Engineer: This site on an MPN domain-containing protein from Sphingomonas mixes greasy leucines and methionine with exposed backbone and a few charges. How does a nanobody cover the grease while satisfying the polar groups?

The target is: MIDPLMIGLFAPISRAATEVAAFAYLDAGGRLLALRHVPSGEALRVEVPIRTIAGDALAFGADLVVMAHNHPSGDAEPSRDDLMATRRIATALEALGIRLVDHLVLAGDAVTSLRARGLI

The starting nanobody, numbered sequentially, is: QVQLQESGGGLVQAGGSLRLSCAASGSISDNDILGWYRQAPGKQRELVAAIYPFGVTTYANSVKGRFTISRDNAANTVYLQMNSLKPEDTAVYYCNVREFRLGRPNEDYWGQGTQVTVSS

Predicted complex (target, then binder):
Amino acid sequence: MIDPLMIGLFAPISRAATEVAAFAYLDAGGRLLALRHVPSGEALRVEVPIRTIAGDALAFGADLVVMAHNHPSGDAEPSRDDLMATRRIATALEALGIRLVDHLVLAGDAVTSLRARGLI
Amino acid sequence: QVQLQESGGGLVQAGGSLRLSCAASGSISDNDILGWYRQAPGKQRELVAAIYPFGVTTYANSVKGRFTISRDNAANTVYLQMNSLKPEDTAVYYCNVREFRLGRPNEDYWGQGTQVTVSS
Repeated sequence: MIDPLMIGLFAPISRAATEVAAFAYLDAGGRLLALRHVPSGEALRVEVPIRTIAGDALAFGADLVVMAHNHPSGDAEPSRDDLMATRRIATALEALGIRLVDHLVLAGDAVTSLRARGLI
Repeated sequence: QVQLQESGGGLVQAGGSLRLSCAASGSISDNDILGWYRQAPGKQRELVAAIYPFGVTTYANSVKGRFTISRDNAANTVYLQMNSLKPEDTAVYYCNVREFRLGRPNEDYWGQGTQVTVSS
């Protein structure tokens, strides 16, 4: 089930001309601590800056993370690279006691939740 | 507890402008979502515009480019600037404050509404 709060929060990246990833950092009660944007190629490739994501999560005191990125193509289907990067990020955060709650793929008005699809 | 009072509605000719104000009494958190909704007779209440935490704004497609939501923290007031008004914008406009909280019920507060009527 895709959370409407997250869709609204990430709406600005859904129509970006290039791929952008965004990370919402939340406390254990689900309150928003910070929102960060990165170029998606840096966040969702083999050279994913896990140190940056994990470092930010620790610095903000996050217990929960929700991530999103857009597909300018208009196709909200996650790529193989998206899936691999998501698993690596989730594994790194879990090792620190932080949960990656979901990864949303945004393409115009279309949204795919990796959690809802059973992919994380 | 937050109490909300809308003002600034009225009768205006098509193509005209109105500025709605929503004065809040009580605390509004930086983690609250501030929004304007509208309801025309016989229709469901719909989102017009919202300000999410960290200044993220969203708009209904029908009002993009014509309406602007803004916030004055010192005055504890939310505004909706409505330009290029059309008869289909006729509705009662409601101010809303909603807690941003993932994974828990969101408490929200509504104003009593202000009528906007756009004549052709």

Analyst: Every structure here is predicted, and every effect comes from comparing computed interface scores, with nothing measured.

Engineer: Take the binder mutations F54Y and F100Y. F54 in CDR2 lies against target L32, L33 and A34, and F100 in CDR3 against L5, M6, L9 and L32.

Analyst: Predicted affinity decreases sharply, and the mutant cannot be placed reliably. Burying a hydroxyl among hydrocarbons may be costly at either position.

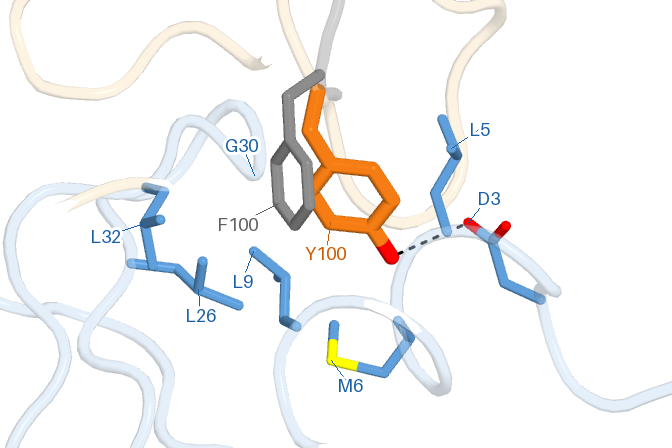
F100Y near target L5, M6, L9 and L32, with the old side chain gray, the new orange and target residues blue. Dashes in these pictures mark polar contacts in a single prediction; the text follows the consensus of the predictions, so the two can differ.

Engineer: What about F54L with R104Q, where CDR3's R104 only grazes target G29?

Analyst: The score is essentially unchanged. L54 keeps target L32 and A34 and trades L33 for L35, while Q104 still grazes G29. Position 54 apparently accepts a nonaromatic hydrophobe.

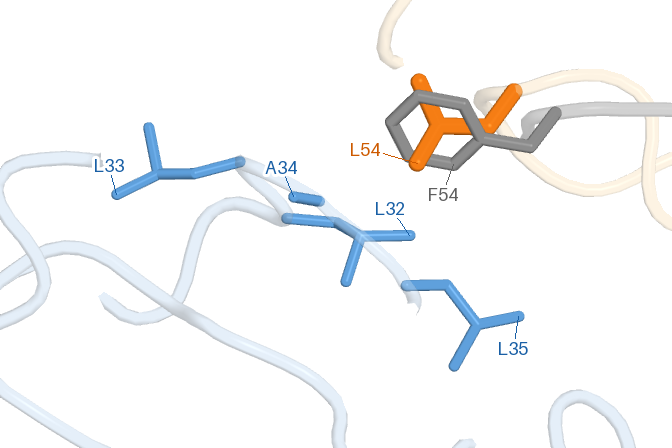
F54L beside target L32, L33, A34 and L35.

Engineer: And Y52T with P53F in CDR2? Y52 covers target G8 and L9, and P53 meets L32.

Analyst: This mutant is far inferior by the score, with no dependable pose. Threonine may cover too little of the helix, or replacing proline may disturb the loop.

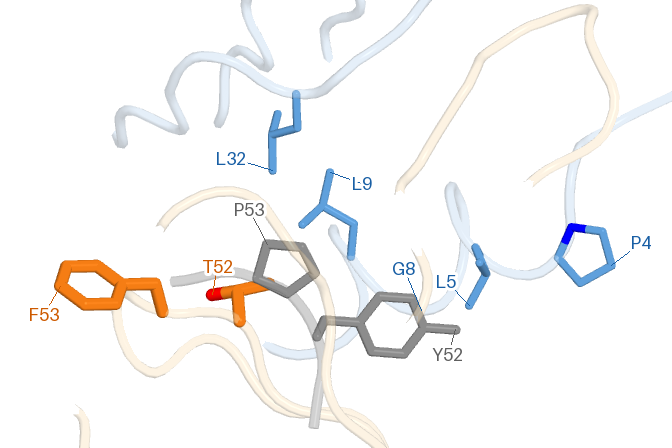
Y52T and P53F near target G8, L9 and L32.

Engineer: Consider T57I and L102I. T57 in CDR2 has no lasting contact. L102 in CDR3 touches target D3, M6, L26 and G30, with a backbone-to-backbone hydrogen bond to G30.

Analyst: Predicted affinity holds about level. I57 brushes target P12, and I102 contacts L5, M6 and L26, keeping the hydrogen bond. Binder R101 gains a bond to the G29 backbone while F100 loses M6, so gains and losses may cancel.

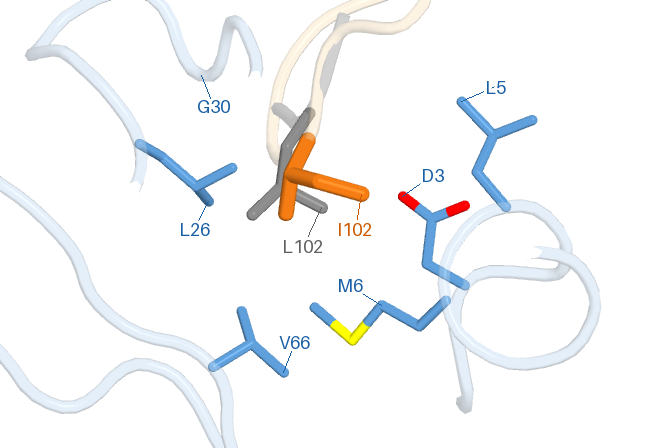
L102I among target L5, M6, L26 and G30.

Engineer: How about N31S with R104L? N31 in CDR1 hydrogen-bonds to target L32's backbone, and R104 skims G29.

Analyst: The pair is expected to hurt badly. L104 still skims G29, but S31 loses the hydrogen bond, perhaps for lack of reach, and binder V56 loses target L9. Neither mutation is isolated.

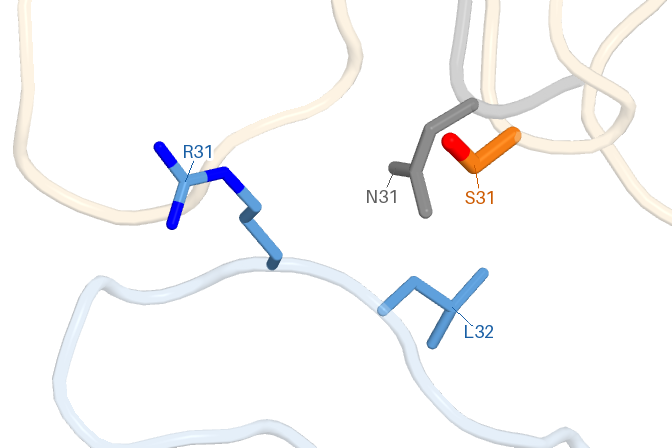
N31S beside target R31 and L32.

Engineer: Suppose L102H comes with R104S, changing the leucine against target M6 and L26 and the arginine near G29.

Analyst: Predicted affinity decreases. H102 keeps the old contacts, adds target V101 and hydrogen-bonds to D3, while S104 has no stable contact. The new bond may not repay burying a polar ring, though R104S could contribute.

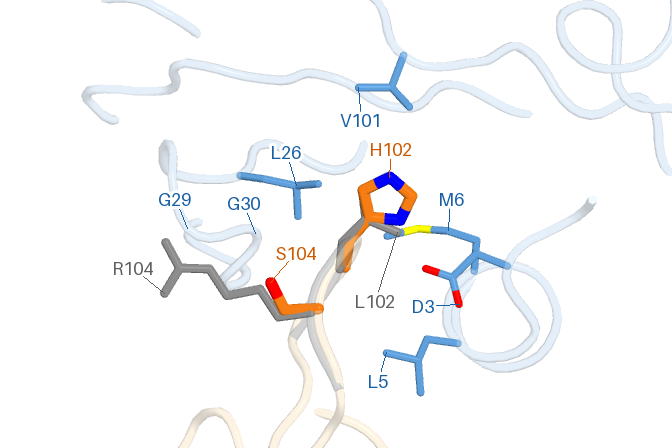
L102H and R104S near target D3, M6, L26 and G29.

Engineer: What if F54Y, over target L32 to A34, is paired with L102Y, over M6 and L26?

Analyst: By the score it is greatly inferior, and its placement is uncertain. F54Y now appears in two such mutants, but each has a second new tyrosine that could also crowd a greasy surface.

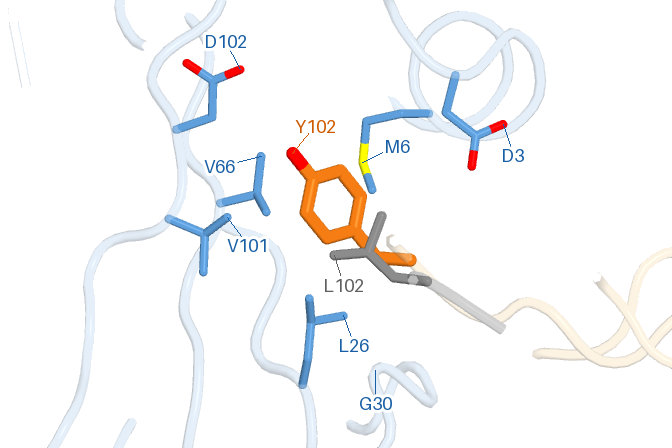
L102Y near target D3, M6, L26 and G30.

Engineer: Now combine I33V with L102I. I33 in CDR1 just reaches target L5, and L102 has its M6, L26 and G30 contacts.

Analyst: This is superior by the score and becomes the running best, so both mutations carry forward. V33 still brushes L5, and I102 contacts L5, M6 and L26, keeping its G30 bond. Binder R101 and R104 gain hydrogen bonds to the backbones of target G29 and A28, while F100 loses M6. Since L102I with T57I was neutral, the combination may matter, perhaps by resettling CDR3.

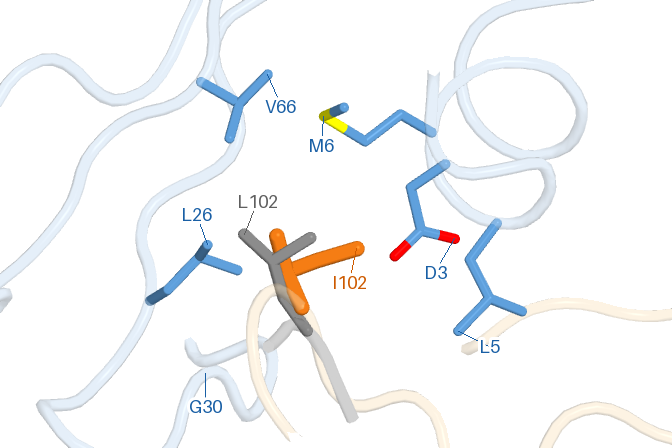
L102I with target L5, M6, L26 and G30.

Engineer: From there, what do V33A and Y52F do? V33 grazes target L5, and Y52 now covers L5, G8 and L9.

Analyst: They are expected to hurt severely, leaving no trustworthy pose. Alanine may undersupport the binder's loops, or the tyrosine hydroxyl may matter in a way the contacts do not reveal.

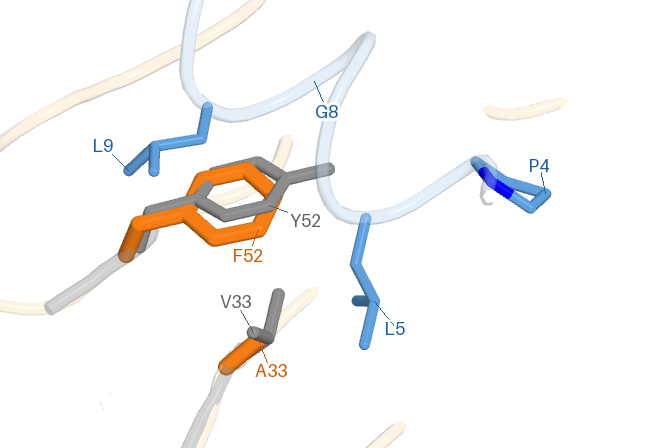
Y52F and V33A, overlaid on the earlier design's pose, near target L5, G8 and L9.

Engineer: And T57S with F100M? T57 brushes target P12, and F100 sits on L5, L9 and L32.

Analyst: Predicted affinity decreases steeply, with no convincing pose. Flexible methionine may be a poor substitute for a flat ring spanning three leucines.

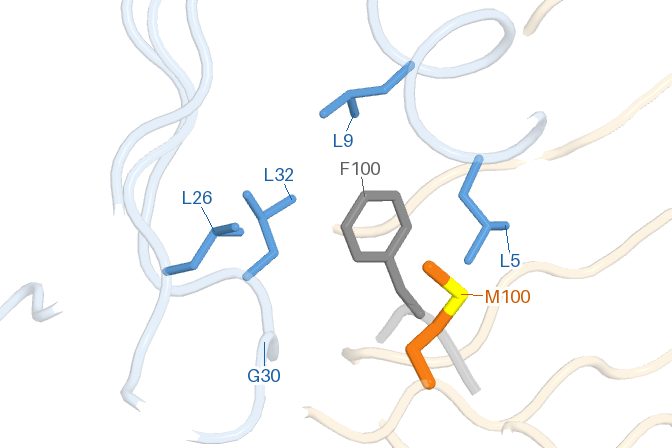
F100M, overlaid on the earlier design's pose, near target L5, L9 and L32.

Engineer: Take F100I, on those same leucines, with G103D. That CDR3 glycine lightly touches target D3.

Analyst: The mutant is much inferior by the score, and its pose is unresolved. Isoleucine may underfill the space, while aspartate could repel D3 or restrict the loop.

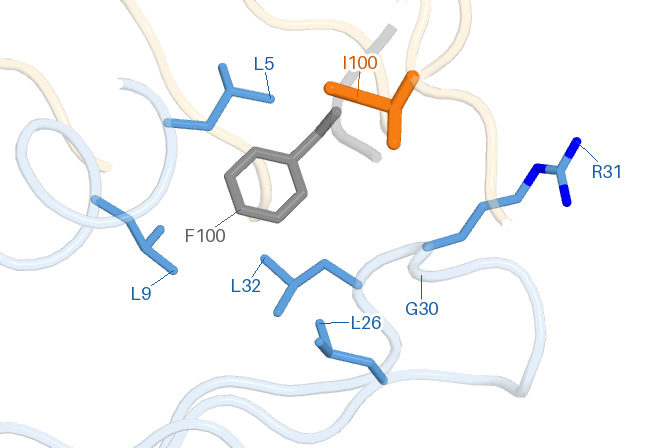
F100I, overlaid on the earlier design's pose, near target L5, L9 and L32.

Engineer: What of T58N and E107Y? T58 in CDR2 rests on target G8, and E107 in CDR3 makes no consistent contact.

Analyst: Predicted affinity increases, and both mutations join the running best. N58 only brushes G8 and A11, and Y107 has no lasting contact either, so the contacts leave the gain unexplained.

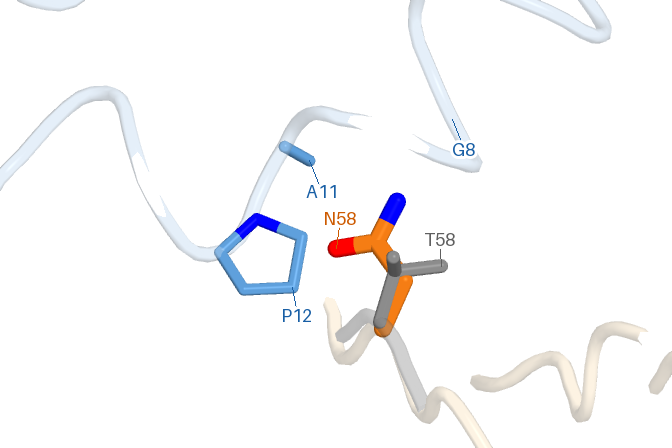
T58N beside target G8, A11 and P12.

Engineer: How do N31I and R101K compare with that? N31 now just skims target R31 and L32. R101 in CDR3 bonds to G29's backbone and lies against G30 and R31, despite the like charge.

Analyst: Together they are expected to hurt greatly. I31 skims only R31. K101 keeps the bond and R31 but loses G30, while binder I102 loses L5 and F54 swaps L33 for L35. Arginine's broad tip may fit this loop better, though N31I could be responsible.

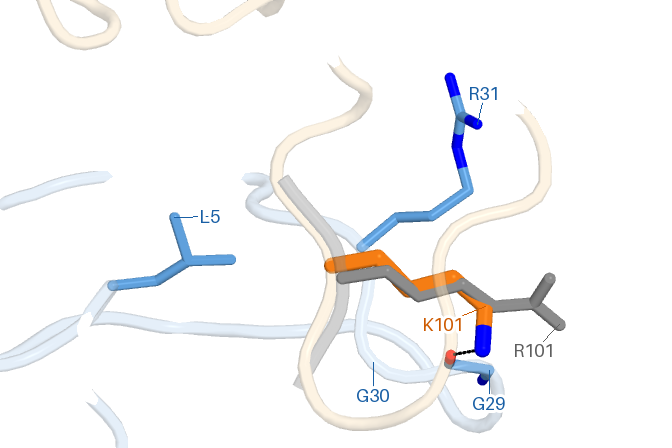
R101K beside target G29, G30 and R31.

Engineer: And R101T, at that same loop, with N106R? N106 in CDR3 grazes target L5.

Analyst: That mutant is inferior by the score. T101 keeps the G29 bond but leaves G30 and R31, R106 has no stable contact, and I102 again loses L5. Lost packing may outweigh any relief from charge repulsion.

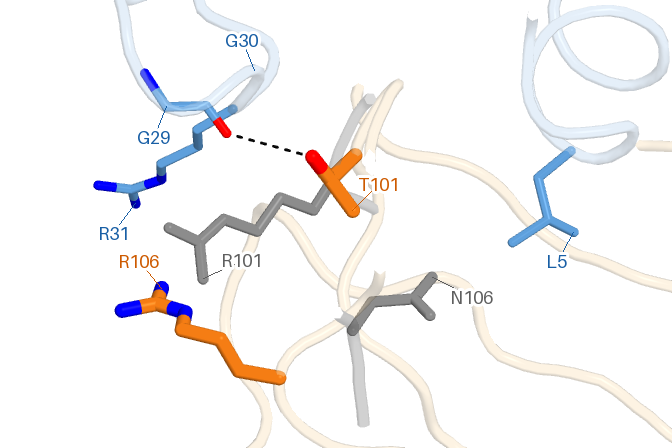
R101T and N106R near target L5, G29, G30 and R31.

Engineer: Consider E99W with F100V. E99 in CDR3 forms a salt bridge with target R31, and F100 spans the three leucines.

Analyst: A large decrease in affinity is predicted, without a credible pose. Tryptophan cannot form the salt bridge and valine offers less surface, so either could account for it.

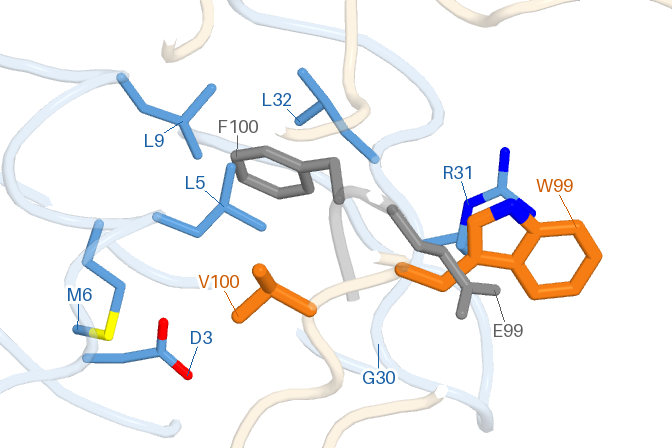
F100V and E99W near target L5, L9, R31 and L32.

Engineer: What about T57S, by target P12, with E99D, at the R31 salt bridge?

Analyst: They are expected to hurt. S57 still brushes P12, but D99 loses the bridge and merely grazes L5, and binder R101 loses its G29 bond. Aspartate is probably too short. That T57S permits a pose here also points toward F100M in the earlier pairing.

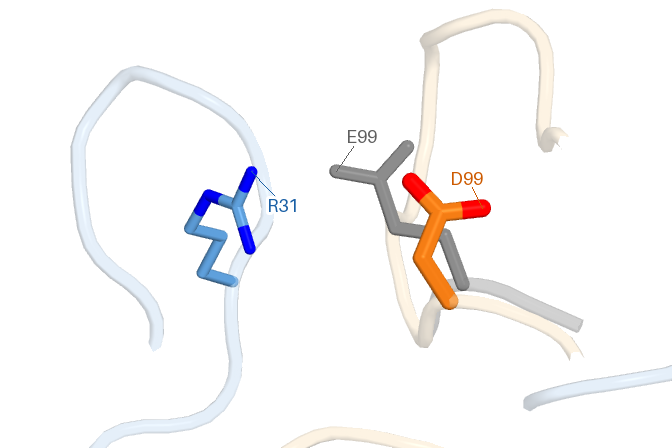
E99D beside target R31.

Engineer: So which design is best overall?

Analyst: The one carrying I33V, T58N, L102I and E107Y. It is far superior to the start by the score, with a confidently predicted interface.

Its sequence is: QVQLQESGGGLVQAGGSLRLSCAASGSISDNDVLGWYRQAPGKQRELVAAIYPFGVTNYANSVKGRFTISRDNAANTVYLQMNSLKPEDTAVYYCNVREFRIGRPNYDYWGQGTQVTVSS

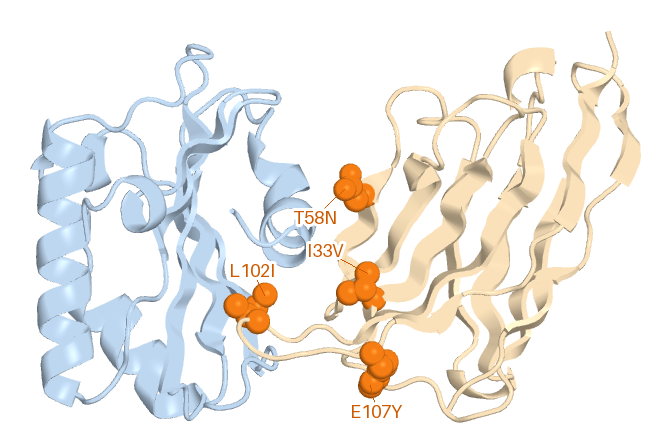
The final complex, with the target pale blue, the binder pale orange and side chains that differ from the start as orange spheres.

Engineer: What does this target want from a binder?

Analyst: The predictions favor a hydrophobic center: F100 across target L5, L9 and L32, and isoleucine or leucine at 102 against M6 and L26, its backbone bonded to G30. In CDR2 they favor Y52 and V56 on the helix, P53 on L32, and phenylalanine or leucine at 54. At the edge they favor N31, a glutamate at 99 long enough to reach target R31, and R101 along G29 to R31.

They disfavor replacing F100, putting polar rings at 54 or 102, shortening E99, and placing an acid near target D3. Because every mutant carries two mutations, each of these preferences remains an inference.